User: What chemical problem does this site pose for a binder?

Model: The target, a carboxypeptidase regulatory-like domain-containing protein from a Vulcanimicrobiota bacterium, presents strands and loops that mix tyrosines, valines and methionines with arginines. A binder has to cover greasy surface while accommodating the charges beside it. Nothing here has been made or tested; structures and binding effects alike are predictions.

User: The binder is a nanobody, and both chains are numbered sequentially.

Target: MKQLAIILALAGTFAVPALAQQQPGGISGTVVDVKTGQPIAHATLYYYRSPYLEHGPNRIMTLETNSKGYFSNITLEPGRYVVMARFPGKVQGCAVDDVMSGEVARVRIEMGHDALMCSGPRVHPALVDPNASADVYRI

Starting nanobody: EVQLVESGGGLVQTGDSLRLSCAASGSTSDIFLWAWFRQAPGKQRELVARVFIPGEINYADFAKVRFTISRDTAKQTVYLQMSSLRPEDTAVYYCAVSTLIGDYWGQGTQVTVSS

Modelled complex:
């Protein structure tokens, strides 16, 4: 049947998009002590693709930093990730970043902040009311 | 956007217990960290307790024994159970959350502990 170049030309508006095959992405980085800047080996990372819902599809995954304080996972579904680092006797650190198809997001997690903060992209400046108080935007 | 409303503050006596509540509304599925802070007159705001969405909890040293943070995920509410209250605990207590787009604060609830 020769439907078809003619139909696509008359529809004029689209080729039917092939389903794009998303490649996995990754997240990698370091965990450091905020005061000394020294790497933290064997810190536990808890991380997930947002949003996390108790019975939702996204699961909390775990990794450890290596002897140099590095971690990596290159098999992630694209999306926005929360990464939290834990080590006994240290205040938790966190980062938020986007994992893009075929790319590796890089983060630096600082442990030992007393403030309510995570590093990484959170709010685009153009989306924040410039007259809003700092308490609405940050701790 | 998230709105936070604290409740449960008031005037109590030394040794009393008090439970603070913080109800969140709006885009609450993006919250990954819940916290209580306090600010006494003339002092800087200080962390009391925080909980990350996987369940990890931090307490300030002064709170470790006497205070407990907890969450009710069905109600999108975080609690601070305060026991053995002392005059030094007199402060405005603030609820705060971290989300993917920013941090949000409640307006605070006053706790006053008389001797």
């Amino acid at each position: 049947m020769k439907q078809l170049a003619i139909i696509l030309a008359l529809a004029g508006t689209f080729a039917v998009p092939a389903l794009a095959q998303q490649q996995p992405g990754g997240i990698s980085g370091t965990v450091v002590d905020v005061k000394t800047g020294q790497p933290i080996a064997h810190a536990t990372l808890y991380y997930y693709r947002s949003p996390y819902l108790e019975h939702g599809p996204n699961r909390i995954m775990t990794l450890e930093t290596n002897s140099k304080g590095y971690f990596s996972n290159i098999t992630l579904e694209p999306g926005r990730y929360v990464v939290m680092a834990r080590f006994p006797g240290k205040v938790q650190g966190c980062a938020v970043d986007d994992v893009m198809s075929g790319e590796v997001a890089r983060v630096r997690i600082e442990m030992g902040h007393d403030a309510l903060m995570c590093s990484g992209p959170r709010v685009h400046p153009a989306l924040v009311d410039p007259n809003a108080s700092a308490d609405v935007y940050r701790i | 956007e998230v709105q936070l409303v604290e409740s449960g503050g008031g005037l109590v006596q030394t040794g009393d217990s008090l439970r603070l509540s913080c109800a969140a509304s709006g885009s609450t599925s993006d919250i990954f960290l819940w916290a209580w802070f306090r600010q006494a007159p003339g002092k800087q705001r200080e962390l009391v307790a925080r909980v990350f969405i996987p369940g990890e909890i931090n307490y300030a040293d002064f709170a470790k024994v006497r205070f407990t943070i907890s969450r009710d995920t069905a109600k999108q509410t975080v609690y601070l159970q305060m026991s053995s209250l002392r005059p030094e605990d007199t402060a405005v207590y603030y609820c705060a959350v971290s989300t993917l787009i920013g941090d949000y604060w409640g307006q605070g609830t006053q706790v006053t502990v008389s001797s």

Each step mutates the baseline, the best nanobody so far. Thr99 hydrogen-bonds through its backbone to target Arg122. Does threonine 99 to phenylalanine do anything to binding at all?

Model: Not really; it is predicted to be neutral, and the baseline stays. The variant's placement is uncertain, so contacts cannot explain why.

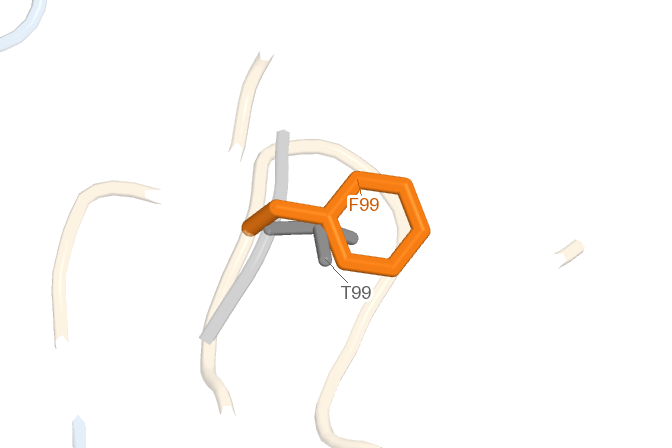
Threonine 99 to phenylalanine is overlaid on the earlier pose, old side chain gray and new orange, with no target residue (blue in other close-ups) near enough to draw. Only one of the repeated predictions is pictured each time, with dashes for its possible hydrogen bonds; the text counts only contacts that most of the models share.

User: Glu56, in CDR2, lies against target Tyr46 and forms a salt bridge with Arg86. Would glutamate 56 to phenylalanine make a stronger or a weaker candidate?

Model: Stronger, the predictions suggest, and it becomes the baseline. Phe56 touches both residues without the salt bridge. A ring lying against tyrosine and arginine is probably worth more here than an exposed charge pair.

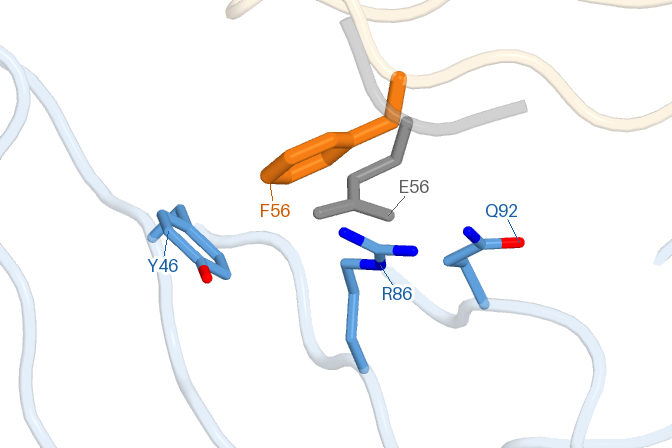
Glutamate 56 to phenylalanine is shown with target Tyr46, Arg86 and Gln92.

User: Asp103, in CDR3, touches target Met117 and pairs with Arg122. Could aspartate 103 to glycine weaken the interaction?

Model: Yes, it is predicted to, so it is dropped. Gly103 only grazes target Leu127 and Val128, and the nanobody shifts, gaining some packing but losing hydrogen bonds to Ala115 and Arg122. This salt bridge may help position the loop.

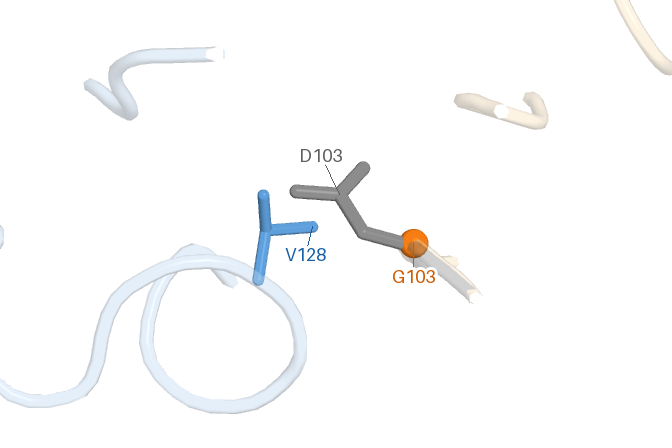
Aspartate 103 to glycine appears near target Val128, with the old binder overlaid on the new pose.

User: Pro54, in CDR2, rests on target Ile60 and Met84. Does proline 54 to phenylalanine affect binding?

Model: Yes, it strengthens predicted binding and joins the baseline. Phe54 keeps both contacts and adds target Tyr46 and Tyr48, while binder Asn58 gains Val91. The ring seems to cover hydrophobic surface beyond proline's reach.

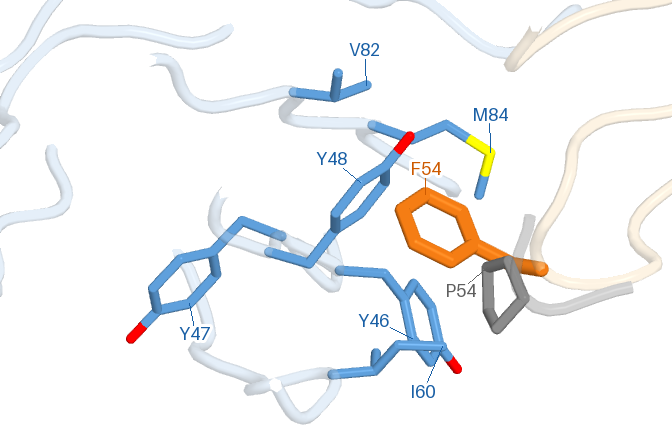
Proline 54 to phenylalanine is shown among target Tyr46, Tyr48, Ile60 and Met84.

User: Phe56 now touches target Tyr46, Met84 and Arg86. Would phenylalanine 56 to glycine be stronger or weaker?

Model: Weaker, by prediction, so Phe56 stays. Glycine merely brushes target Gln92, and binder Asn58 loses its hydrogen bond there. Removing the ring presumably leaves the patch uncovered.

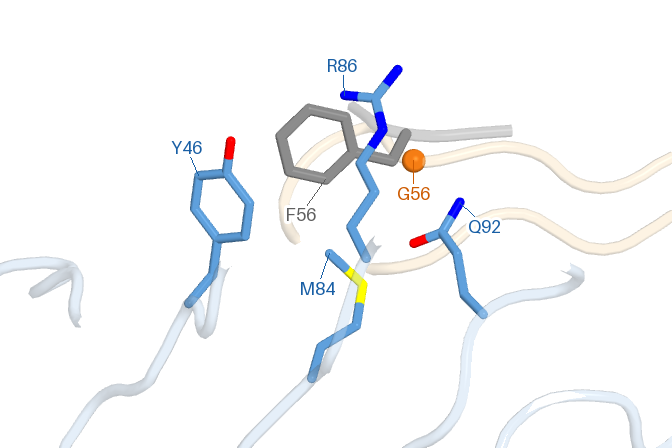
Phenylalanine 56 to glycine is shown with target Tyr46, Met84, Arg86 and Gln92.

User: Phe54 spans target Tyr46, Tyr48, Ile60 and Met84. Could phenylalanine 54 to valine weaken the interaction?

Model: Yes, weaker binding is expected, and Phe54 stays. Valine reaches only Ile60 and Met84, as proline does, suggesting that the gain depends on reaching the tyrosines.

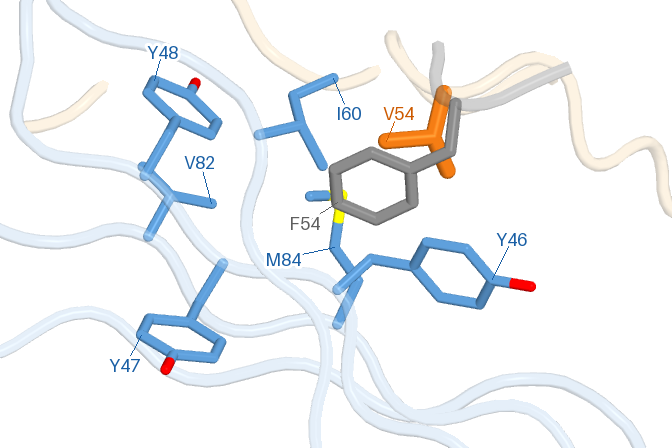
Phenylalanine 54 to valine is shown among target Tyr46, Tyr48, Ile60 and Met84.

User: Phe32, in CDR1, sits against target Val82, Val96 and Cys118. Does phenylalanine 32 to isoleucine change binding?

Model: Yes, it weakens modelled binding and is set aside. Isoleucine loses Val96, the pose shifts, and binder Asn58 leaves Val91. A branched chain may fill this spot less well than a flat ring.

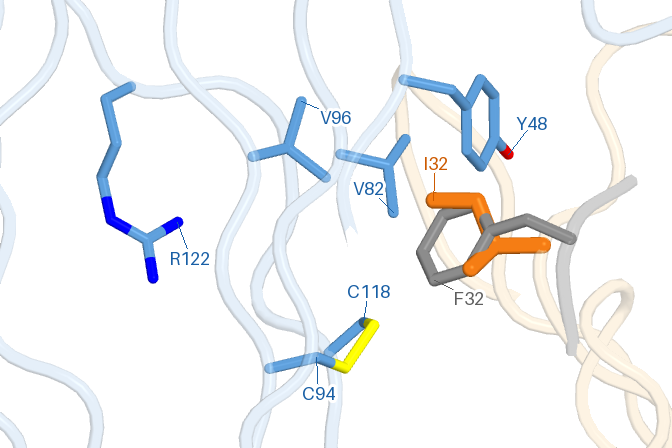
Phenylalanine 32 to isoleucine is shown with target Val82, Val96 and Cys118.

User: Arg50, in CDR2, hydrogen-bonds to the target backbone at Gln92 and Ala115, and Ser98, in CDR3, does so at Leu116. Would arginine 50 to leucine with serine 98 to phenylalanine be stronger or weaker?

Model: Much weaker, the predictions say, and neither is kept. No reliable arrangement emerges. Neither new side chain can hydrogen-bond to backbone, a plausible cause, but their effects cannot be separated.

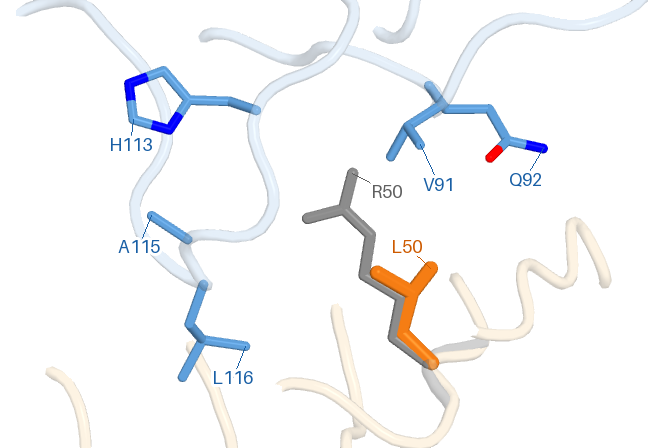
Arginine 50 to leucine is overlaid on the earlier pose near target Gln92, Ala115 and Leu116.

User: Phe56 covers target Tyr46, Met84 and Arg86, while Asp103 touches Leu116 and pairs with Arg122. Could phenylalanine 56 to leucine with aspartate 103 to glutamate weaken the interaction?

Model: Yes, a large loss is predicted, so the baseline stands. The complex cannot be modelled with confidence. The missing ring, the longer acid or both could be responsible.

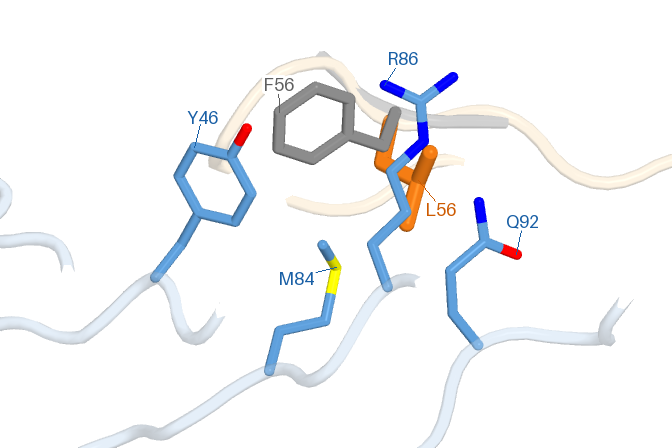
Phenylalanine 56 to leucine is overlaid on the earlier pose beside target Tyr46, Met84 and Arg86.

User: Ala96, at the base of CDR3, just grazes target Leu116. Does alanine 96 to tyrosine do anything to binding?

Model: Yes, it weakens computed binding and is dropped. Tyr96 and binder Trp105 gain target Met117, but binder Leu33 and Asp103 lose Leu116, and Asn58 loses Val91. The ring may disturb its neighbors' packing.

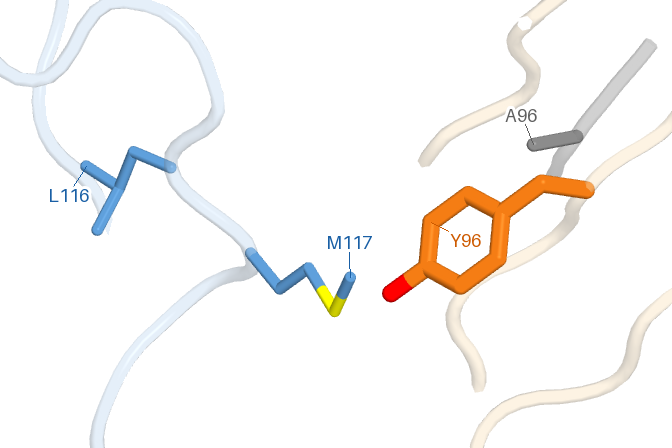
Alanine 96 to tyrosine is shown with target Leu116 and Met117.

User: Asn58, in CDR2, touches target Val91 and hydrogen-bonds to Gln92. Would asparagine 58 to glutamine be stronger or weaker?

Model: Neither; it is predicted to be equivalent, and Asn58 stays. Glutamine keeps only Val91, so that hydrogen bond seems to contribute little.

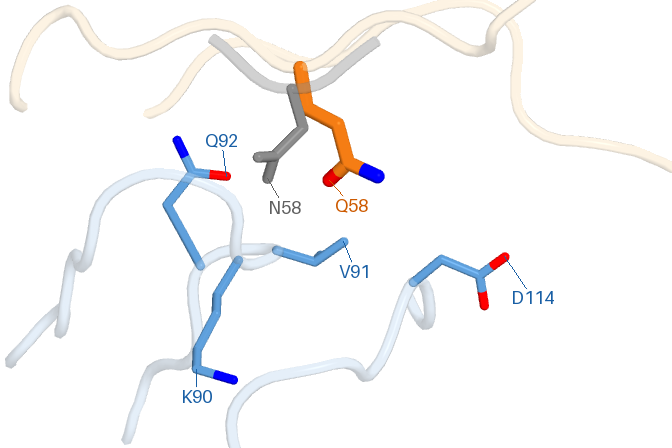
Asparagine 58 to glutamine is shown with target Val91 and Gln92.

User: Could phenylalanine 56 to tryptophan, where the ring meets target Tyr46, Met84 and Arg86, weaken the interaction?

Model: Yes, the prediction is weaker, so Phe56 remains. Tryptophan keeps all three partners and adds target Gln92, so contacts do not explain the loss. Perhaps the larger ring fits less comfortably.

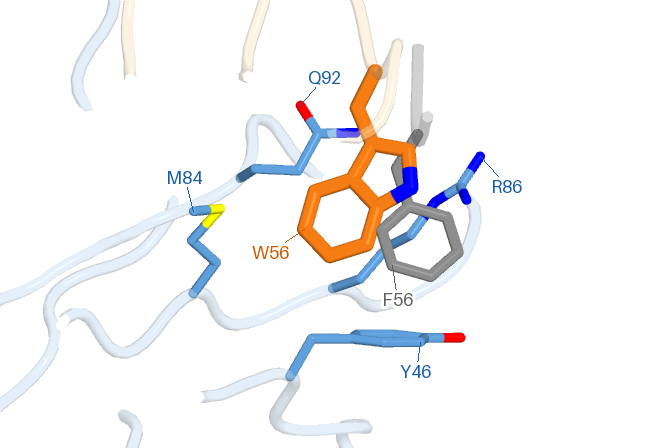
Phenylalanine 56 to tryptophan is shown with target Tyr46, Met84, Arg86 and Gln92.

User: Phe32 contacts target Val82, Val96 and Cys118, and Phe52, in CDR2, contacts Met84, Gln92 and Cys94. Does phenylalanine 32 to serine with phenylalanine 52 to serine affect binding?

Model: Yes, predicted binding falls sharply, and both are dropped. No dependable pose is found. Small polar side chains probably leave hydrophobic surface bare, though this step cannot apportion the loss.

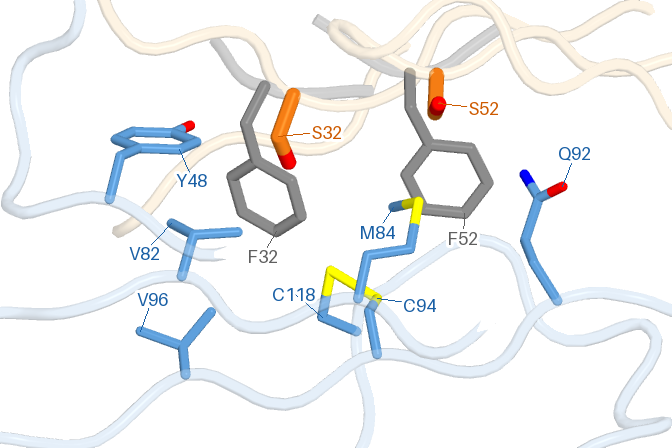
Phenylalanines 32 and 52 to serine are shown with target Val82, Met84, Gln92, Cys94, Val96 and Cys118.

User: Ser98 hydrogen-bonds to the backbone of target Leu116. Would serine 98 to arginine be stronger or weaker?

Model: Weaker, as modelled, so Ser98 stays. Arginine keeps that bond, touches target Leu127 and hydrogen-bonds to Tyr137. But the nanobody shifts, and despite other new contacts, binder Arg50 loses both bonds to the target backbone and Phe37 leaves Leu116. The gains apparently do not repay those losses.

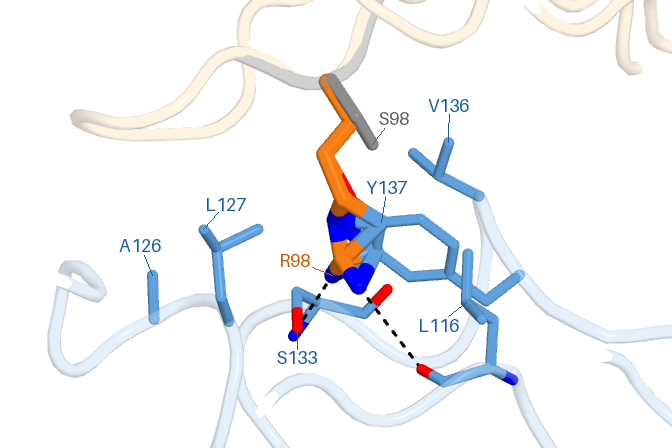
Serine 98 to arginine appears with target Leu116, Leu127 and Tyr137, with the old binder overlaid on the new pose.

User: Could phenylalanine 32 to leucine, against target Val82, Val96 and Cys118, weaken the interaction?

Model: Yes, it is expected to weaken it greatly and is not kept. The variant has no trustworthy placement. Together with isoleucine, this suggests that hydrophobicity alone cannot replace the ring.

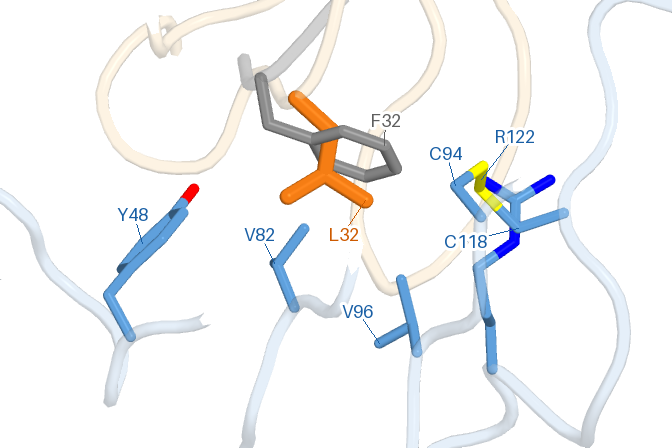
Phenylalanine 32 to leucine is overlaid on the earlier pose among target Val82, Val96 and Cys118.

User: At that same patch, does phenylalanine 32 to serine alone change binding?

Model: Yes, predicted binding is far weaker, and Phe32 stays. Again the pose is unresolved, probably for want of the ring's packing. This mutation suffices for a large loss, so the earlier serine pair says little about position 52.

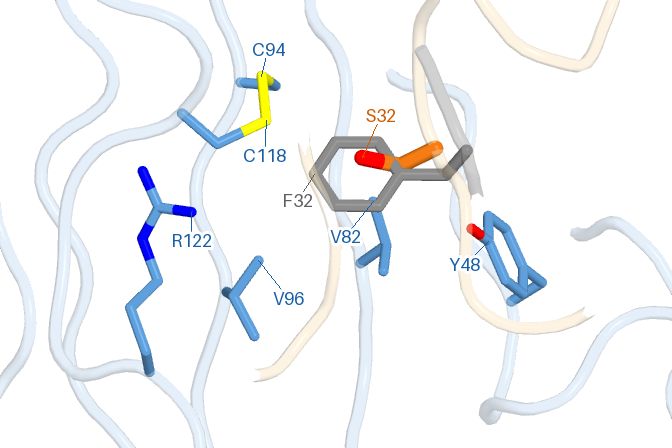
Phenylalanine 32 to serine is shown with target Val82, Val96 and Cys118.

User: Phe52 touches target Met84, Gln92 and Cys94, and Leu100, in CDR3, touches Ser50 and Arg80. Would phenylalanine 52 to tryptophan with leucine 100 to aspartate be stronger or weaker?

Model: Stronger, by prediction, and both enter the baseline. Trp52 keeps the same partners, while Asp100 hydrogen-bonds to Ser50 and still lies against Arg80. Binder Asn58 loses Val91. A broader ring may cover more surface, and an acid may suit that polar, positive spot, but neither mutation can be credited alone.

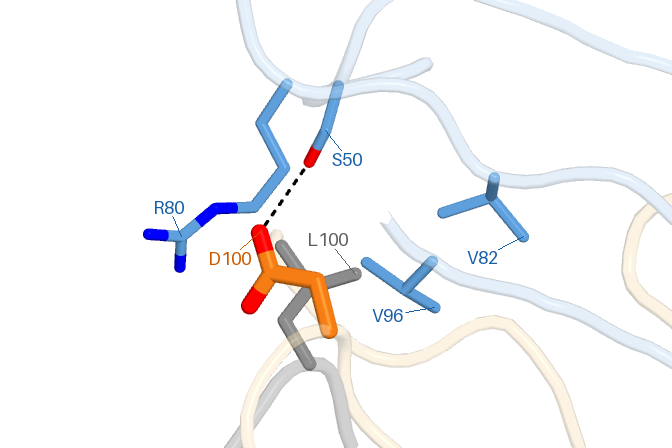
Leucine 100 to aspartate is shown with target Ser50, Arg80, Val82 and Val96.

User: Ala96 now has no consistent target contact. Could alanine 96 to methionine weaken the interaction?

Model: Unlikely; predicted binding stays similar, and the baseline holds. Methionine makes no lasting contact either, which may explain it, although binder Ile101 gains a backbone hydrogen bond with target Val123.

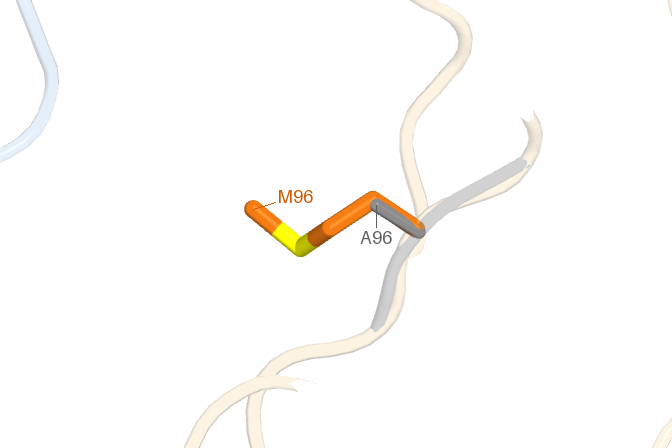
Alanine 96 to methionine is shown with the old binder overlaid on the new pose and no target residue near enough to draw.

User: Which design comes out best?

Model: The one carrying phenylalanine 52 to tryptophan, proline 54 to phenylalanine, glutamate 56 to phenylalanine and leucine 100 to aspartate. It is predicted to bind far better than the start, with moderate confidence in its interface.

Final nanobody: EVQLVESGGGLVQTGDSLRLSCAASGSTSDIFLWAWFRQAPGKQRELVARVWIFGFINYADFAKVRFTISRDTAKQTVYLQMSSLRPEDTAVYYCAVSTDIGDYWGQGTQVTVSS

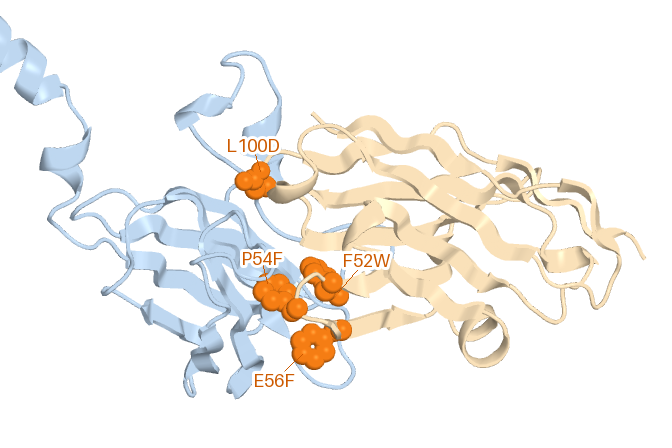
The final complex shows the target in pale blue and the binder in pale orange, with side chains that differ from the start as orange spheres.

User: What does this target want from a binder?

Model: The predictions favor aromatic rings over its hydrophobic strands: binder Phe32 against target Val82, Val96 and Cys118, Phe54 reaching Tyr46 and Tyr48, and Phe56 against Tyr46, Met84 and Arg86. They also favor Asp103 paired with target Arg122 and, as a pair, Trp52 over Met84 and Cys94 with Asp100 beside Ser50 and Arg80. Binder Arg50 and Ser98 seem worth keeping, while position 58 tolerates glutamine.

They disfavor smaller side chains at 32 and 54, glycine at 56 or 103, and the added bulk of tryptophan at 56, tyrosine at 96 or arginine at 98. Extra contacts alone do not ensure better predicted binding, especially when they displace existing ones.